# Computed substitutions in a three-helix minibinder against an anti-sigma factor antagonist

A serine sits at the centre of this site, where a loop gives way to a helix. It is small and polar, yet much of the surface around it is greasy. A binder must therefore cover hydrophobic ground without ignoring a hydroxyl group. The target is an anti-sigma factor antagonist from Cytophagales, and the sequence used may be a single domain of it.

Target sequence: MVEISTKEEADYCLIEVNGEVDASSSIELDDAIKAALEKKLNLLIDLQKLDYISSAGLGVFISYLEEFKENERKMILFGLQPKVREVFEILGLQHIIKMVDTKSEGIDAV

Starting minibinder, 69 residues: MSEEEEIDEIFERKIEELFDDLEKRVKKKKKKTSYELLERLRKAFKKQFSNDKEKRKKFIELFGRDDEQ

Predicted structure:
Amino acid sequence: MVEISTKEEADYCLIEVNGEVDASSSIELDDAIKAALEKKLNLLIDLQKLDYISSAGLGVFISYLEEFKENERKMILFGLQPKVREVFEILGLQHIIKMVDTKSEGIDAV
Amino acid sequence: MSEEEEIDEIFERKIEELFDDLEKRVKKKKKKTSYELLERLRKAFKKQFSNDKEKRKKFIELFGRDDEQ
């Protein structure tokens, strides 16, 4: 089960992800990211409460990288828990996805 | 079959699943730059797979234990 909330700020959109992103719940994450991109907003994604992510969830993030780049907007992830961060690092995703530790670091990178 | 061989098989299967899903998403978007990203990922993953069995083990514990969690 996942809970996803979206808040628009002046300079960015904030998506908060709480719970587990699997094949079915990745659809909600996909929809939230798509909406931010359609509004042409820079995007911060709060993963502090993300407990598990499947390949489908990783695919969502990866599939938007080029679209944000082409629209000259940033997608920045922050707050990955150690276990989930290790999954990203084993796959080398820290080299292609912008990941920071804190929200303030994410805002600074916008 | 050894524990290390089993972990490698599970790891390879999970990586194949990831790339299958990514290819489907890239196909839907129909963008040349997305195909170029996919090729960069293939190279990066190949580099990450070499010679770090402990990281593969940790990955499987988090990512590949569908029917045990």
């Amino acid at each position: 089960m996942v809970e996803i909330s979206t808040k628009e700020e002046a300079d960015y959109c904030l998506i908060e992800v709480n719970g587990e992103v699997d094949a079915s719940s990745s659809i909600e994450l996909d929809d939230a990211i798509k909406a931010a991109l359609e509004k042409k907003l820079n995007l911060l994604i709060d993963l502090q409460k993300l407990d598990y992510i499947s390949s489908a969830g990783l695919g969502v993030f990866i599939s938007y990288l080029e679209e944000f780049k082409e629209n000259e907007r940033k997608m920045i992830l922050f707050g990955l828990q150690p276990k989930v961060r290790e999954v990203f690092e084993i796959l080398g995703l820290q080299h292609i996805i912008k990941m920071v530790d804190t929200k303030s670091e994410g805002i600074d990178a916008v | 079959m050894s524990e290390e061989e089993e972990i490698d098989e599970i790891f390879e299967r999970k990586i194949e699943e990831l790339f299958d899903d990514l290819e489907k998403r890239v196909k839907k978007k129909k963008k040349k730059t997305s195909y170029e990203l996919l090729e960069r990922l293939r190279k990066a993953f190949k580099k990450q797979f070499s010679n770090d069995k402990e990281k593969r083990k940790k990955f499987i514990e988090l990512f590949g234990r569908d029917d045990e969690q």

The serine is target Ser55. Beside it lie target Tyr52, Ile53 and Ser54 in the loop, and Leu58, Gly59, Ile62 and Ser63 along the helix. A second patch is formed by target Val87, Ile90 and Leu91, and charged residues (Asp30, Glu66, Glu67, Lys83, Glu86) ring the site. The starting binder covers this surface with three helices.

Nothing here is measured: the structures are modelled, and each verdict rests on how a structure prediction model scores the interface, not on an assay. Whether any of these proteins binds in reality is unknown. Each mutant is compared with the baseline, meaning the best design so far, and every substitution is in the binder.

## 1. p.Glu12Arg, p.Arg25Ile, p.Leu38Ile and p.Leu62Phe

In the starting design, Arg25 on helix 1 forms a salt bridge with target Asp30, hydrogen-bonds to the backbone of Ala56 and lies against Gly59, Val60 and Ser63. Leu62 on helix 3 covers target Lys83, Glu86 and Val87. Glu12 and Leu38 have no steady target contact. The mutant carries all four substitutions.

It outperforms the baseline in silico by a large margin, and all four are carried forward. Ile25 now rests on target Ser55, Ala56 and Gly59, Ile38 reaches Ile62, and Phe62 meets Tyr52, Val84 and Val87; Arg12 still touches nothing steadily. The whole pose shifts, so no single substitution can be credited. One inference is that uncharged side chains suit this largely apolar surface.

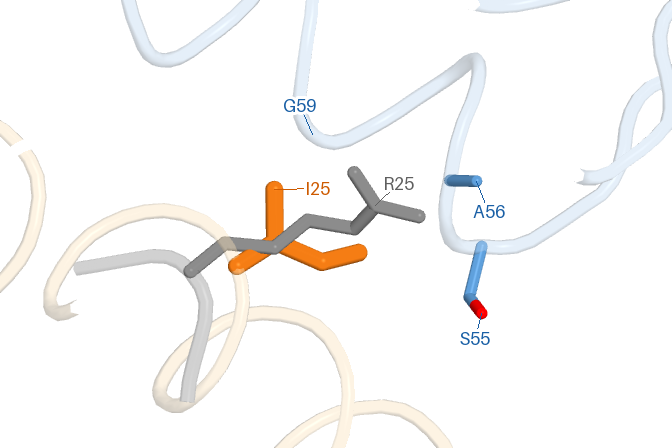
Close-up of p.Arg25Ile, with the old side chain in gray, the new one in orange and target Ser55, Ala56 and Gly59 in blue. Each close-up shows one of several predicted models, with close polar atoms joined by dashes; the description keeps to bonds found in a majority of the models.

## 2. p.Ser34Met and p.Leu37Val

Both positions are on helix 2. Ser34 hydrogen-bonds to the backbone of target Ile62 and packs against that residue, while Leu37 covers target Leu65 and Ile96. The mutant exchanges a small polar side chain for a long greasy one, and trims a leucine to valine.

Predicted binding is essentially unchanged, and the baseline stands. Met34 finds no steady partner, and Val37 only grazes target Ile62. Contacts elsewhere rearrange, including a new hydrogen bond from binder Asp21 to target Ser55, which may offset the losses.

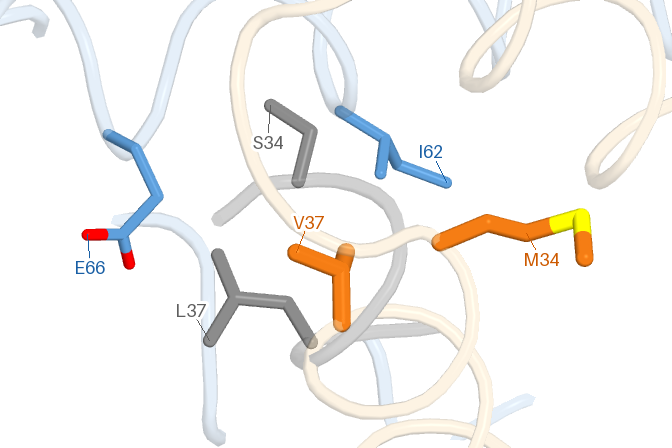
Close-up of p.Ser34Met and p.Leu37Val near target Ile62 and Glu66.

## 3. p.Leu18Thr and p.Lys58Arg

Leu18 on helix 1 packs against target Ser55 and Leu91. Lys58 on helix 3 makes only slight contact with target Glu86. The mutant places a smaller, hydroxyl-bearing residue at 18 and keeps the positive charge at 58.

The predicted effect is positive, and both substitutions join the baseline. Thr18 keeps Leu91 but gives up Ser55, which is now hydrogen-bonded by binder Asp21. Arg58 forms a salt bridge with Glu86. Opposite charges plausibly help at 58, though the two changes are not separated.

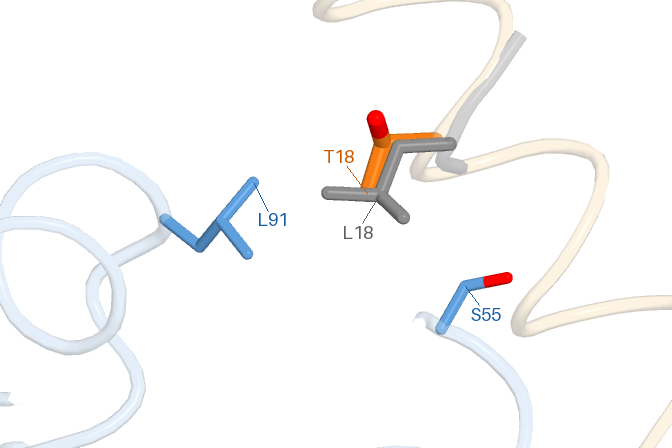
Close-up of p.Leu18Thr beside target Ser55 and Leu91.

## 4. p.Leu22Val, p.Arg58Glu, p.Phe59Met and p.Phe62Ser

Leu22 on helix 1 covers target Ser55, Leu58 and Ile62. On helix 3, Arg58 pairs with target Glu86, Phe59 packs on Val87, Ile90 and Leu91, and Phe62 spans Tyr52, Ile53, Lys83, Val84 and Val87. The mutant alters all four.

It underperforms the baseline in silico and is set aside. Val22 keeps only Ser55, Glu58 has no steady contact, Met59 grazes Ile90 and Ser62 grazes Glu86. Lost hydrophobic cover is a likely cause, as is an acid placed near the acidic Glu86, but the shares of each cannot be told apart.

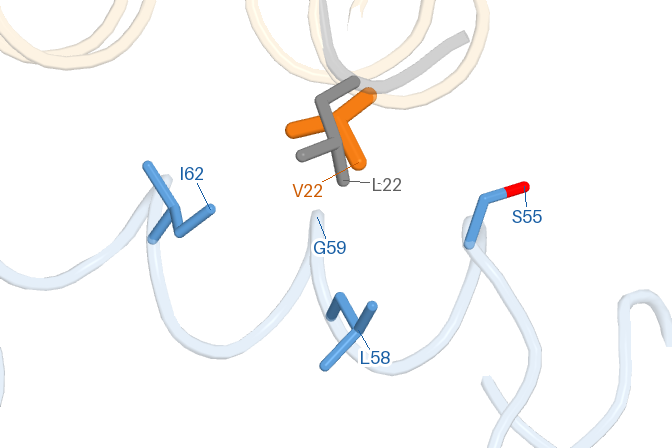
Close-up of p.Leu22Val among target Ser55, Leu58, Gly59 and Ile62.

## 5. p.Phe19Glu and p.Phe63Tyr

Phe19 on helix 1 packs on target Leu91, and Phe63 on helix 3 packs on Ser54 and Val87. The mutant puts a charge at the first position and adds a hydroxyl to the ring at the second.

Predicted binding is greatly reduced, so the baseline is kept. Glu19 loses its steady contact. Tyr63, by contrast, gains: it touches target Tyr52, Ser54 and Val87 and hydrogen-bonds to the backbone of Ile53. The likelier culprit is therefore the charged residue facing a greasy leucine, although the pair was tested only together.

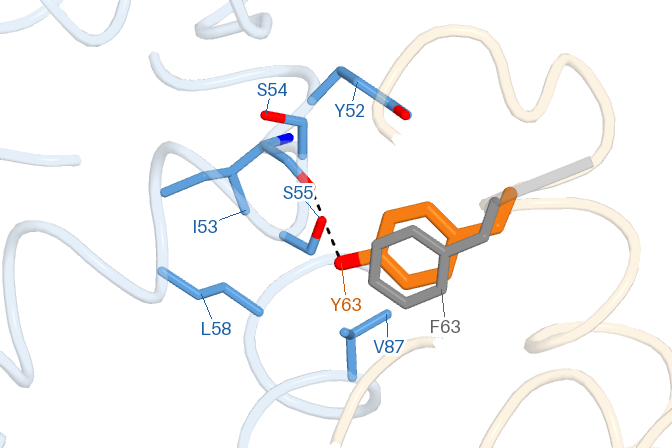
Close-up of p.Phe63Tyr with target Tyr52, Ile53, Ser54, Ser55, Leu58 and Val87.

## 6. p.Phe11Leu and p.Lys32Asn

Phe11, near the start of helix 1, packs on target Ile90. Lys32, at the start of helix 2, has only a faint contact with target Glu66. The mutant shortens the first side chain and removes the charge of the second.

The predicted effect is strongly negative, and neither substitution is retained. Leu11 no longer reaches a steady partner, while Asn32 grazes Glu66 much as lysine did. The contacts point to the smaller residue at 11, without proving it.

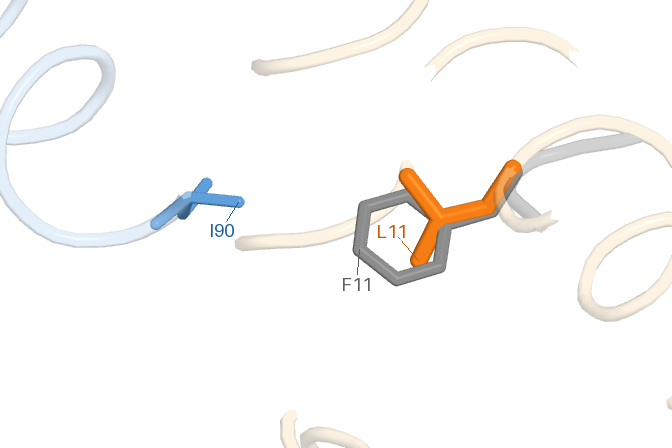
Close-up of p.Phe11Leu beside target Ile90.

## 7. p.Leu22Gly

This mutant has a single substitution. Leu22 packs on target Ser55, Leu58 and Ile62, and glycine removes its side chain entirely.

In silico, the mutant falls far below the baseline, which remains in place. The model no longer places the binder with confidence, so no new contacts can be read. With nothing else altered, the loss belongs to position 22; the missing hydrophobic side chain is the probable reason, and glycine's flexibility within a helix may add to it.

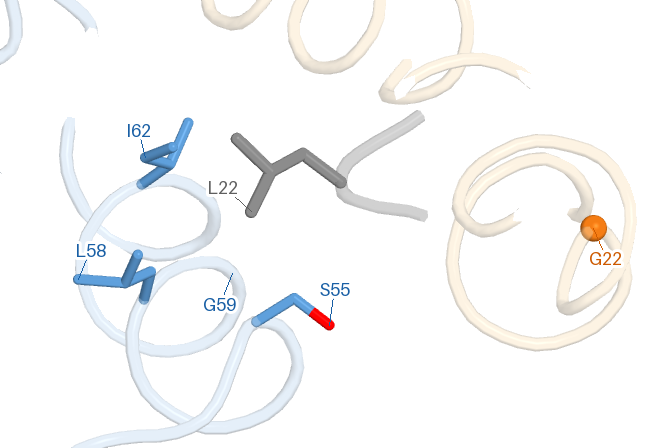
Close-up of p.Leu22Gly, laid onto the earlier design's pose, with target Ser55, Leu58, Gly59 and Ile62.

## 8. p.Leu41Tyr and p.Phe62Asn

Leu41 on helix 2 packs on target Gly92 and Ile96. Phe62 on helix 3 again covers Tyr52, Ile53, Lys83, Val84 and Val87. The mutant introduces a larger aromatic residue at 41 and a small polar one at 62.

Predicted binding drops sharply, and the baseline is unaltered. Tyr41 keeps both partners and adds target His95, whereas Asn62 retains only Lys83. The lost apolar cover at 62 is the more visible deficit, but a cost from the bulkier Tyr41 cannot be excluded.

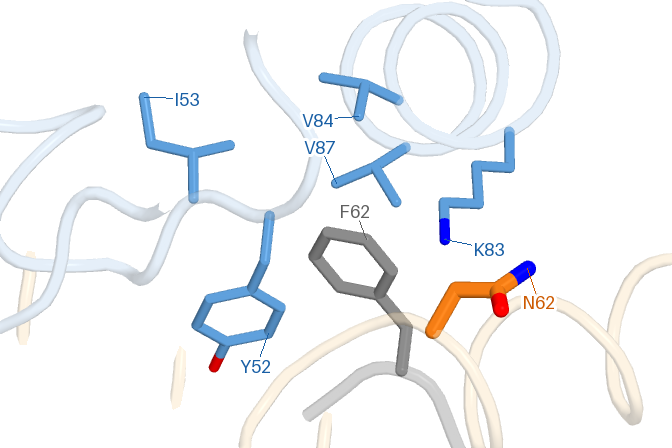
Close-up of p.Phe62Asn with target Tyr52, Ile53, Lys83, Val84 and Val87.

## 9. p.Phe62His and p.Asp66Glu

Phe62 has the same broad contacts as before, and Asp66, further along helix 3, only skims target Tyr52 and Ser54. The mutant exchanges one aromatic ring for a more polar one and lengthens an acid.

The mutant performs about as well as the baseline in silico, and is not adopted. His62 packs on target Tyr52 and Val87 and hydrogen-bonds to the backbone of Ile53. Glu66 packs on Ser54 and Ser55 and hydrogen-bonds to Ser55, while binder Asp21 loses its own bond there. These gains and losses may balance.

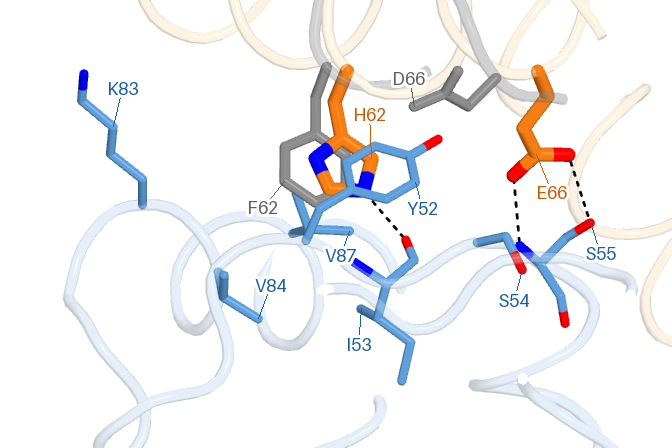
Close-up of p.Phe62His and p.Asp66Glu near target Tyr52, Ile53, Ser54, Ser55, Lys83, Val84 and Val87.

## 10. p.Val26Leu

Val26 on helix 1 packs on target Ser63. This mutant makes only one substitution, a slightly larger hydrophobic residue.

Predicted binding is unchanged, and valine stays in the baseline. Leu26 adds target Ile62 to Ser63, but binder Lys29 loses its hydrogen bond to Ser63. The extra greasy contact may simply be offset by that loss.

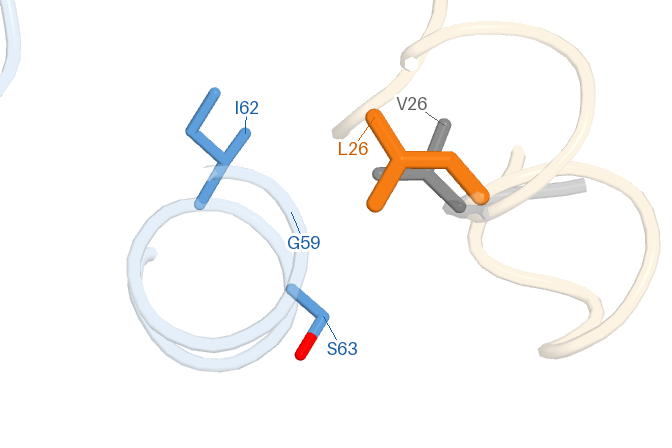
Close-up of p.Val26Leu beside target Gly59, Ile62 and Ser63.

## 11. p.Ser34Asn

Ser34 hydrogen-bonds to the backbone of target Ile62 and packs on it. Here asparagine, also polar but larger, is the only substitution.

The predicted effect is close to nil, so serine is kept. Asn34 turns to target Ser63 and Glu66, hydrogen-bonding to the backbone of both. One set of polar contacts seems to stand in for another.

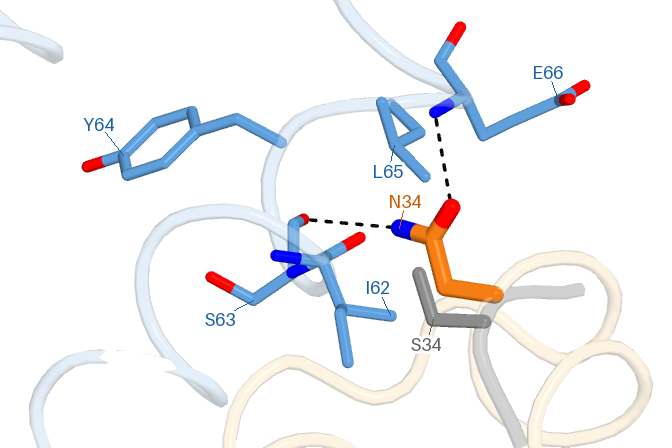
Close-up of p.Ser34Asn with target Ile62, Ser63, Tyr64, Leu65 and Glu66.

## 12. p.Thr33Arg

Thr33, at the start of helix 2, hydrogen-bonds to target Glu66 and packs on it. The single substitution replaces it with a long, positively charged residue.

This mutant outperforms the baseline in silico, and Arg33 is carried forward. The residue still packs on Glu66 and now hydrogen-bonds to it through its own backbone, although its charge lies near that of target Lys69. Attraction to the acidic Glu66 may outweigh that repulsion, but the model shows no salt bridge.

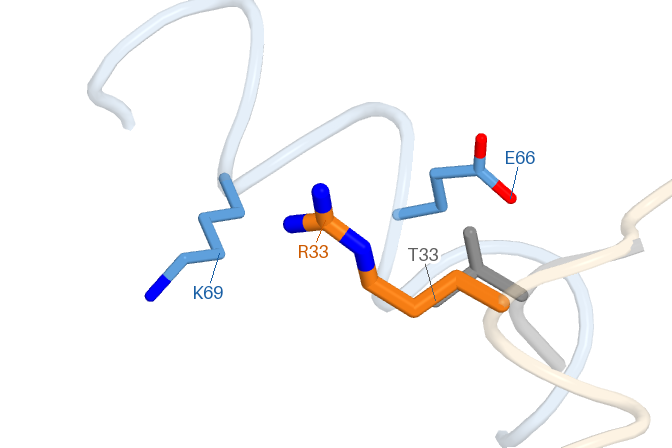
Close-up of p.Thr33Arg with target Glu66 and Lys69.

## 13. p.Val26Leu and p.Lys29Arg

Val26 packs on target Ser63. Lys29, one turn along helix 1, forms a salt bridge with Asp30 and both hydrogen-bonds to and packs on Ser63. The mutant enlarges the first residue and keeps the charge of the second.

Predicted binding is reduced, and the baseline stays put. Leu26 touches target Ile62 and Ser63, while Arg29 keeps the Asp30 salt bridge but loses Ser63. Since p.Val26Leu alone is neutral in an earlier baseline, suspicion falls on arginine at 29; charge alone does not appear to be enough there.

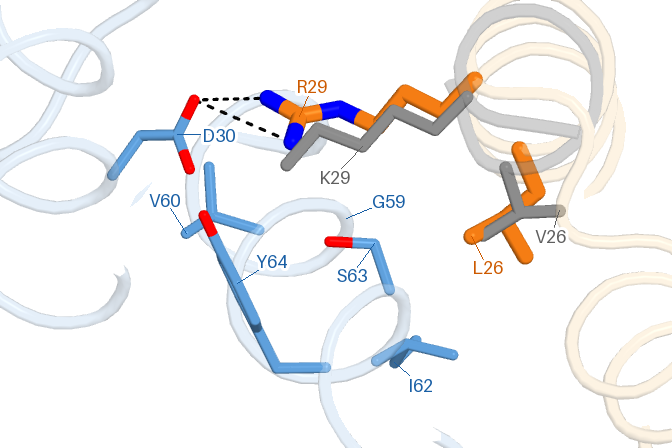
Close-up of p.Lys29Arg and p.Val26Leu with target Asp30, Gly59, Val60, Ile62, Ser63 and Tyr64.

## 14. p.Arg33Asn and p.Ser34Met

Arg33 packs on target Glu66 and bonds to it through its backbone, with Lys69 close by. Ser34 hydrogen-bonds to the backbone of Ile62 and packs on it. The mutant removes the charge at 33 and the small polar group at 34.

The predicted effect is negative, and neither change is kept. Asn33 hydrogen-bonds to Glu66 and packs on it, and Met34 covers Ile62 and Glu66. Contact is thus preserved, so the loss of positive charge beside Glu66 is a possible reason, not a demonstrated one.

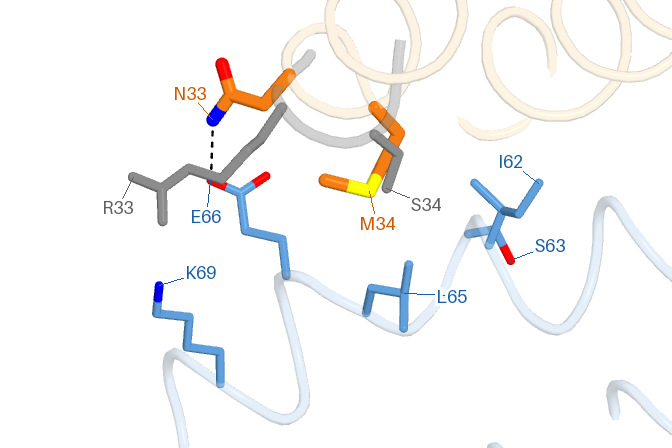
Close-up of p.Ser34Met and p.Arg33Asn with target Ile62, Ser63, Leu65, Glu66 and Lys69.

## 15. p.Lys31Met and p.Arg33Phe

Lys31, in the loop between helices 1 and 2, packs on target Ser63 and forms a salt bridge with Glu67. Arg33 has the Glu66 contacts already described. Both positive charges are replaced by hydrophobic side chains.

The mutant underperforms in silico, leaving the baseline as it was. Met31 packs on target Ser63 and Glu66, and Phe33 keeps only the backbone hydrogen bond to Glu66. Losing two positive charges at an acidic edge fits the result, though their shares are unknown.

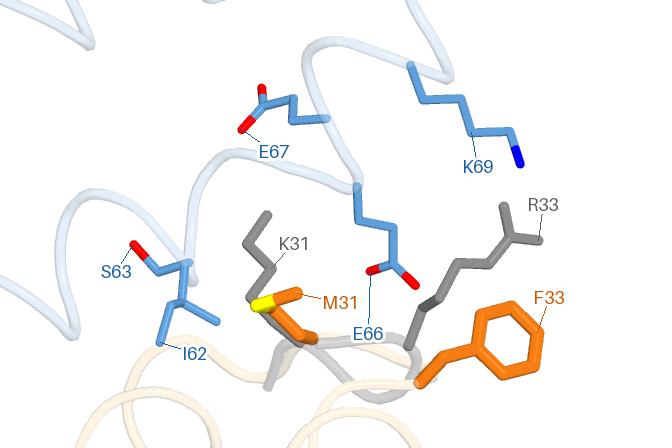
Close-up of p.Lys31Met and p.Arg33Phe with target Ile62, Ser63, Glu66, Glu67 and Lys69.

## 16. p.Arg40Ala

Arg40 on helix 2 has no steady contact with the target. The only substitution cuts it back to alanine.

Predicted binding is unchanged, and arginine remains. Ala40 touches nothing either, which is consistent with a position outside the interface.

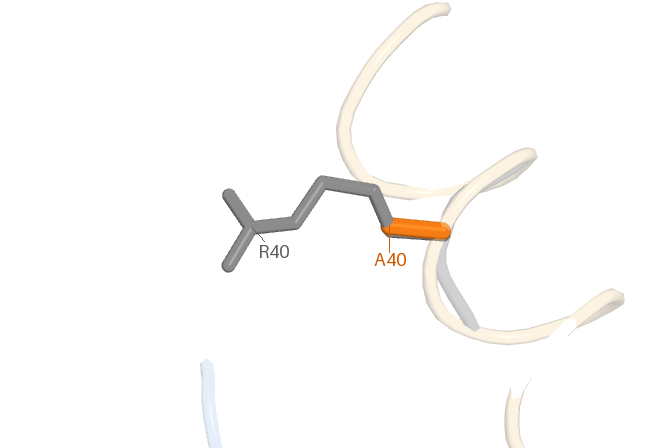
Close-up of p.Arg40Ala, where no target residue is close enough to be drawn.

## 17. p.Asp21Asn and p.Phe63Met

Asp21 on helix 1 hydrogen-bonds to target Ser55 and packs on it, and Phe63 on helix 3 packs on Ser54 and Val87. The mutant neutralises the acid and replaces the ring with a flexible, still hydrophobic chain.

Predicted binding is improved, and both substitutions enter the baseline. Asn21 preserves the hydrogen bond to Ser55, Met63 packs on that same serine, and binder Asp66 now hydrogen-bonds to its backbone. Ser55 appears not to need a charged partner at 21, but the gain cannot be divided between the two changes.

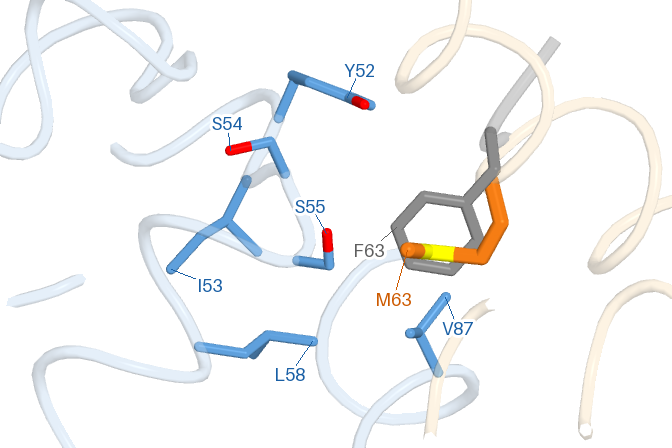
Close-up of p.Phe63Met with target Tyr52, Ile53, Ser54, Ser55, Leu58 and Val87.

## 18. p.Leu41Glu and p.Lys55Tyr

Leu41 packs on target Gly92 and Ile96, and Lys55 on helix 3 packs on Glu86 and Ile90. The mutant puts an acid at 41 and an uncharged aromatic residue at 55.

The predicted effect is severely negative, and the baseline is retained. Glu41 gains a hydrogen bond to target His95 but loses Ile96, while Tyr55 only brushes Ile90. A charge in place of a greasy contact, and a lost positive charge near Glu86, are both plausible causes.

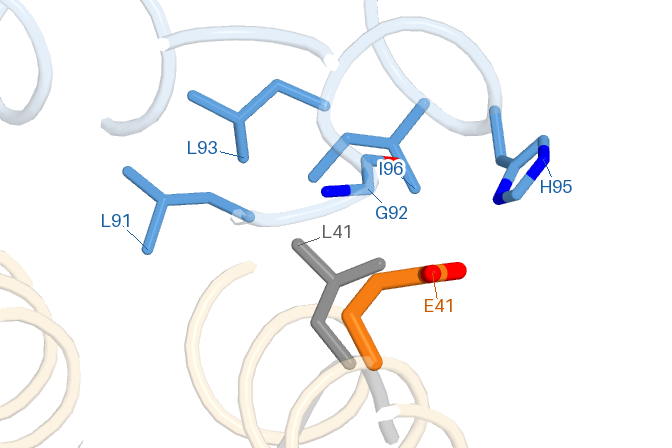
Close-up of p.Leu41Glu with target Leu91, Gly92, Leu93, His95 and Ile96.

## The best design overall

The overall best is the mutant with p.Asp21Asn and p.Phe63Met, built on the substitutions kept earlier. It is predicted to be far better than the starting design, and its modelled interface is confident.

Final sequence: MSEEEEIDEIFRRKIEETFDNLEKIVKKKKKKRSYELIERLRKAFKKQFSNDKEKRKRFIEFMGRDDEQ

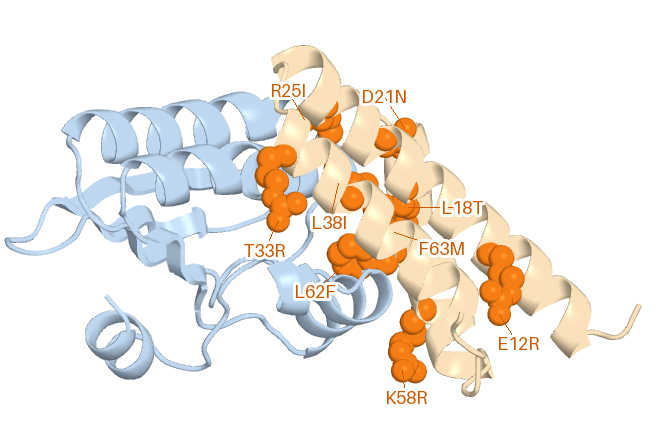
The whole final complex, with the target in pale blue, the binder in pale orange and the side chains that differ from the start as orange spheres.

## What this target wants from a binder

The predictions favor a hydrophobic core. Leucine at binder position 22, against target Ser55, Leu58 and Ile62, has the clearest support, because glycine alone is ruinous there. Phenylalanine at 11 and 19, facing Ile90 and Leu91, and leucine at 41, near Ile96, also look important, though each was tested only alongside another change. At 62, a broad aromatic side chain seems best: histidine is tolerated, whereas serine and asparagine appear in weaker mutants.

Around that core, the predictions favor positive charge opposite the target's acids: arginine at 33 by Glu66, with support from a single substitution, and, less certainly, lysine at 29 and 31 and arginine at 58. Near Ser55, a neutral hydrogen-bonding residue at 21 and methionine at 63 suit the best design. Positions 26, 34 and 40 tolerate the single changes tried.

What to avoid, on these predictions, is an acid against the greasy patches or beside Glu86, a small polar residue at 62, and any loss of side chain at 22. A new hydrogen bond does not reliably repay lost hydrophobic cover.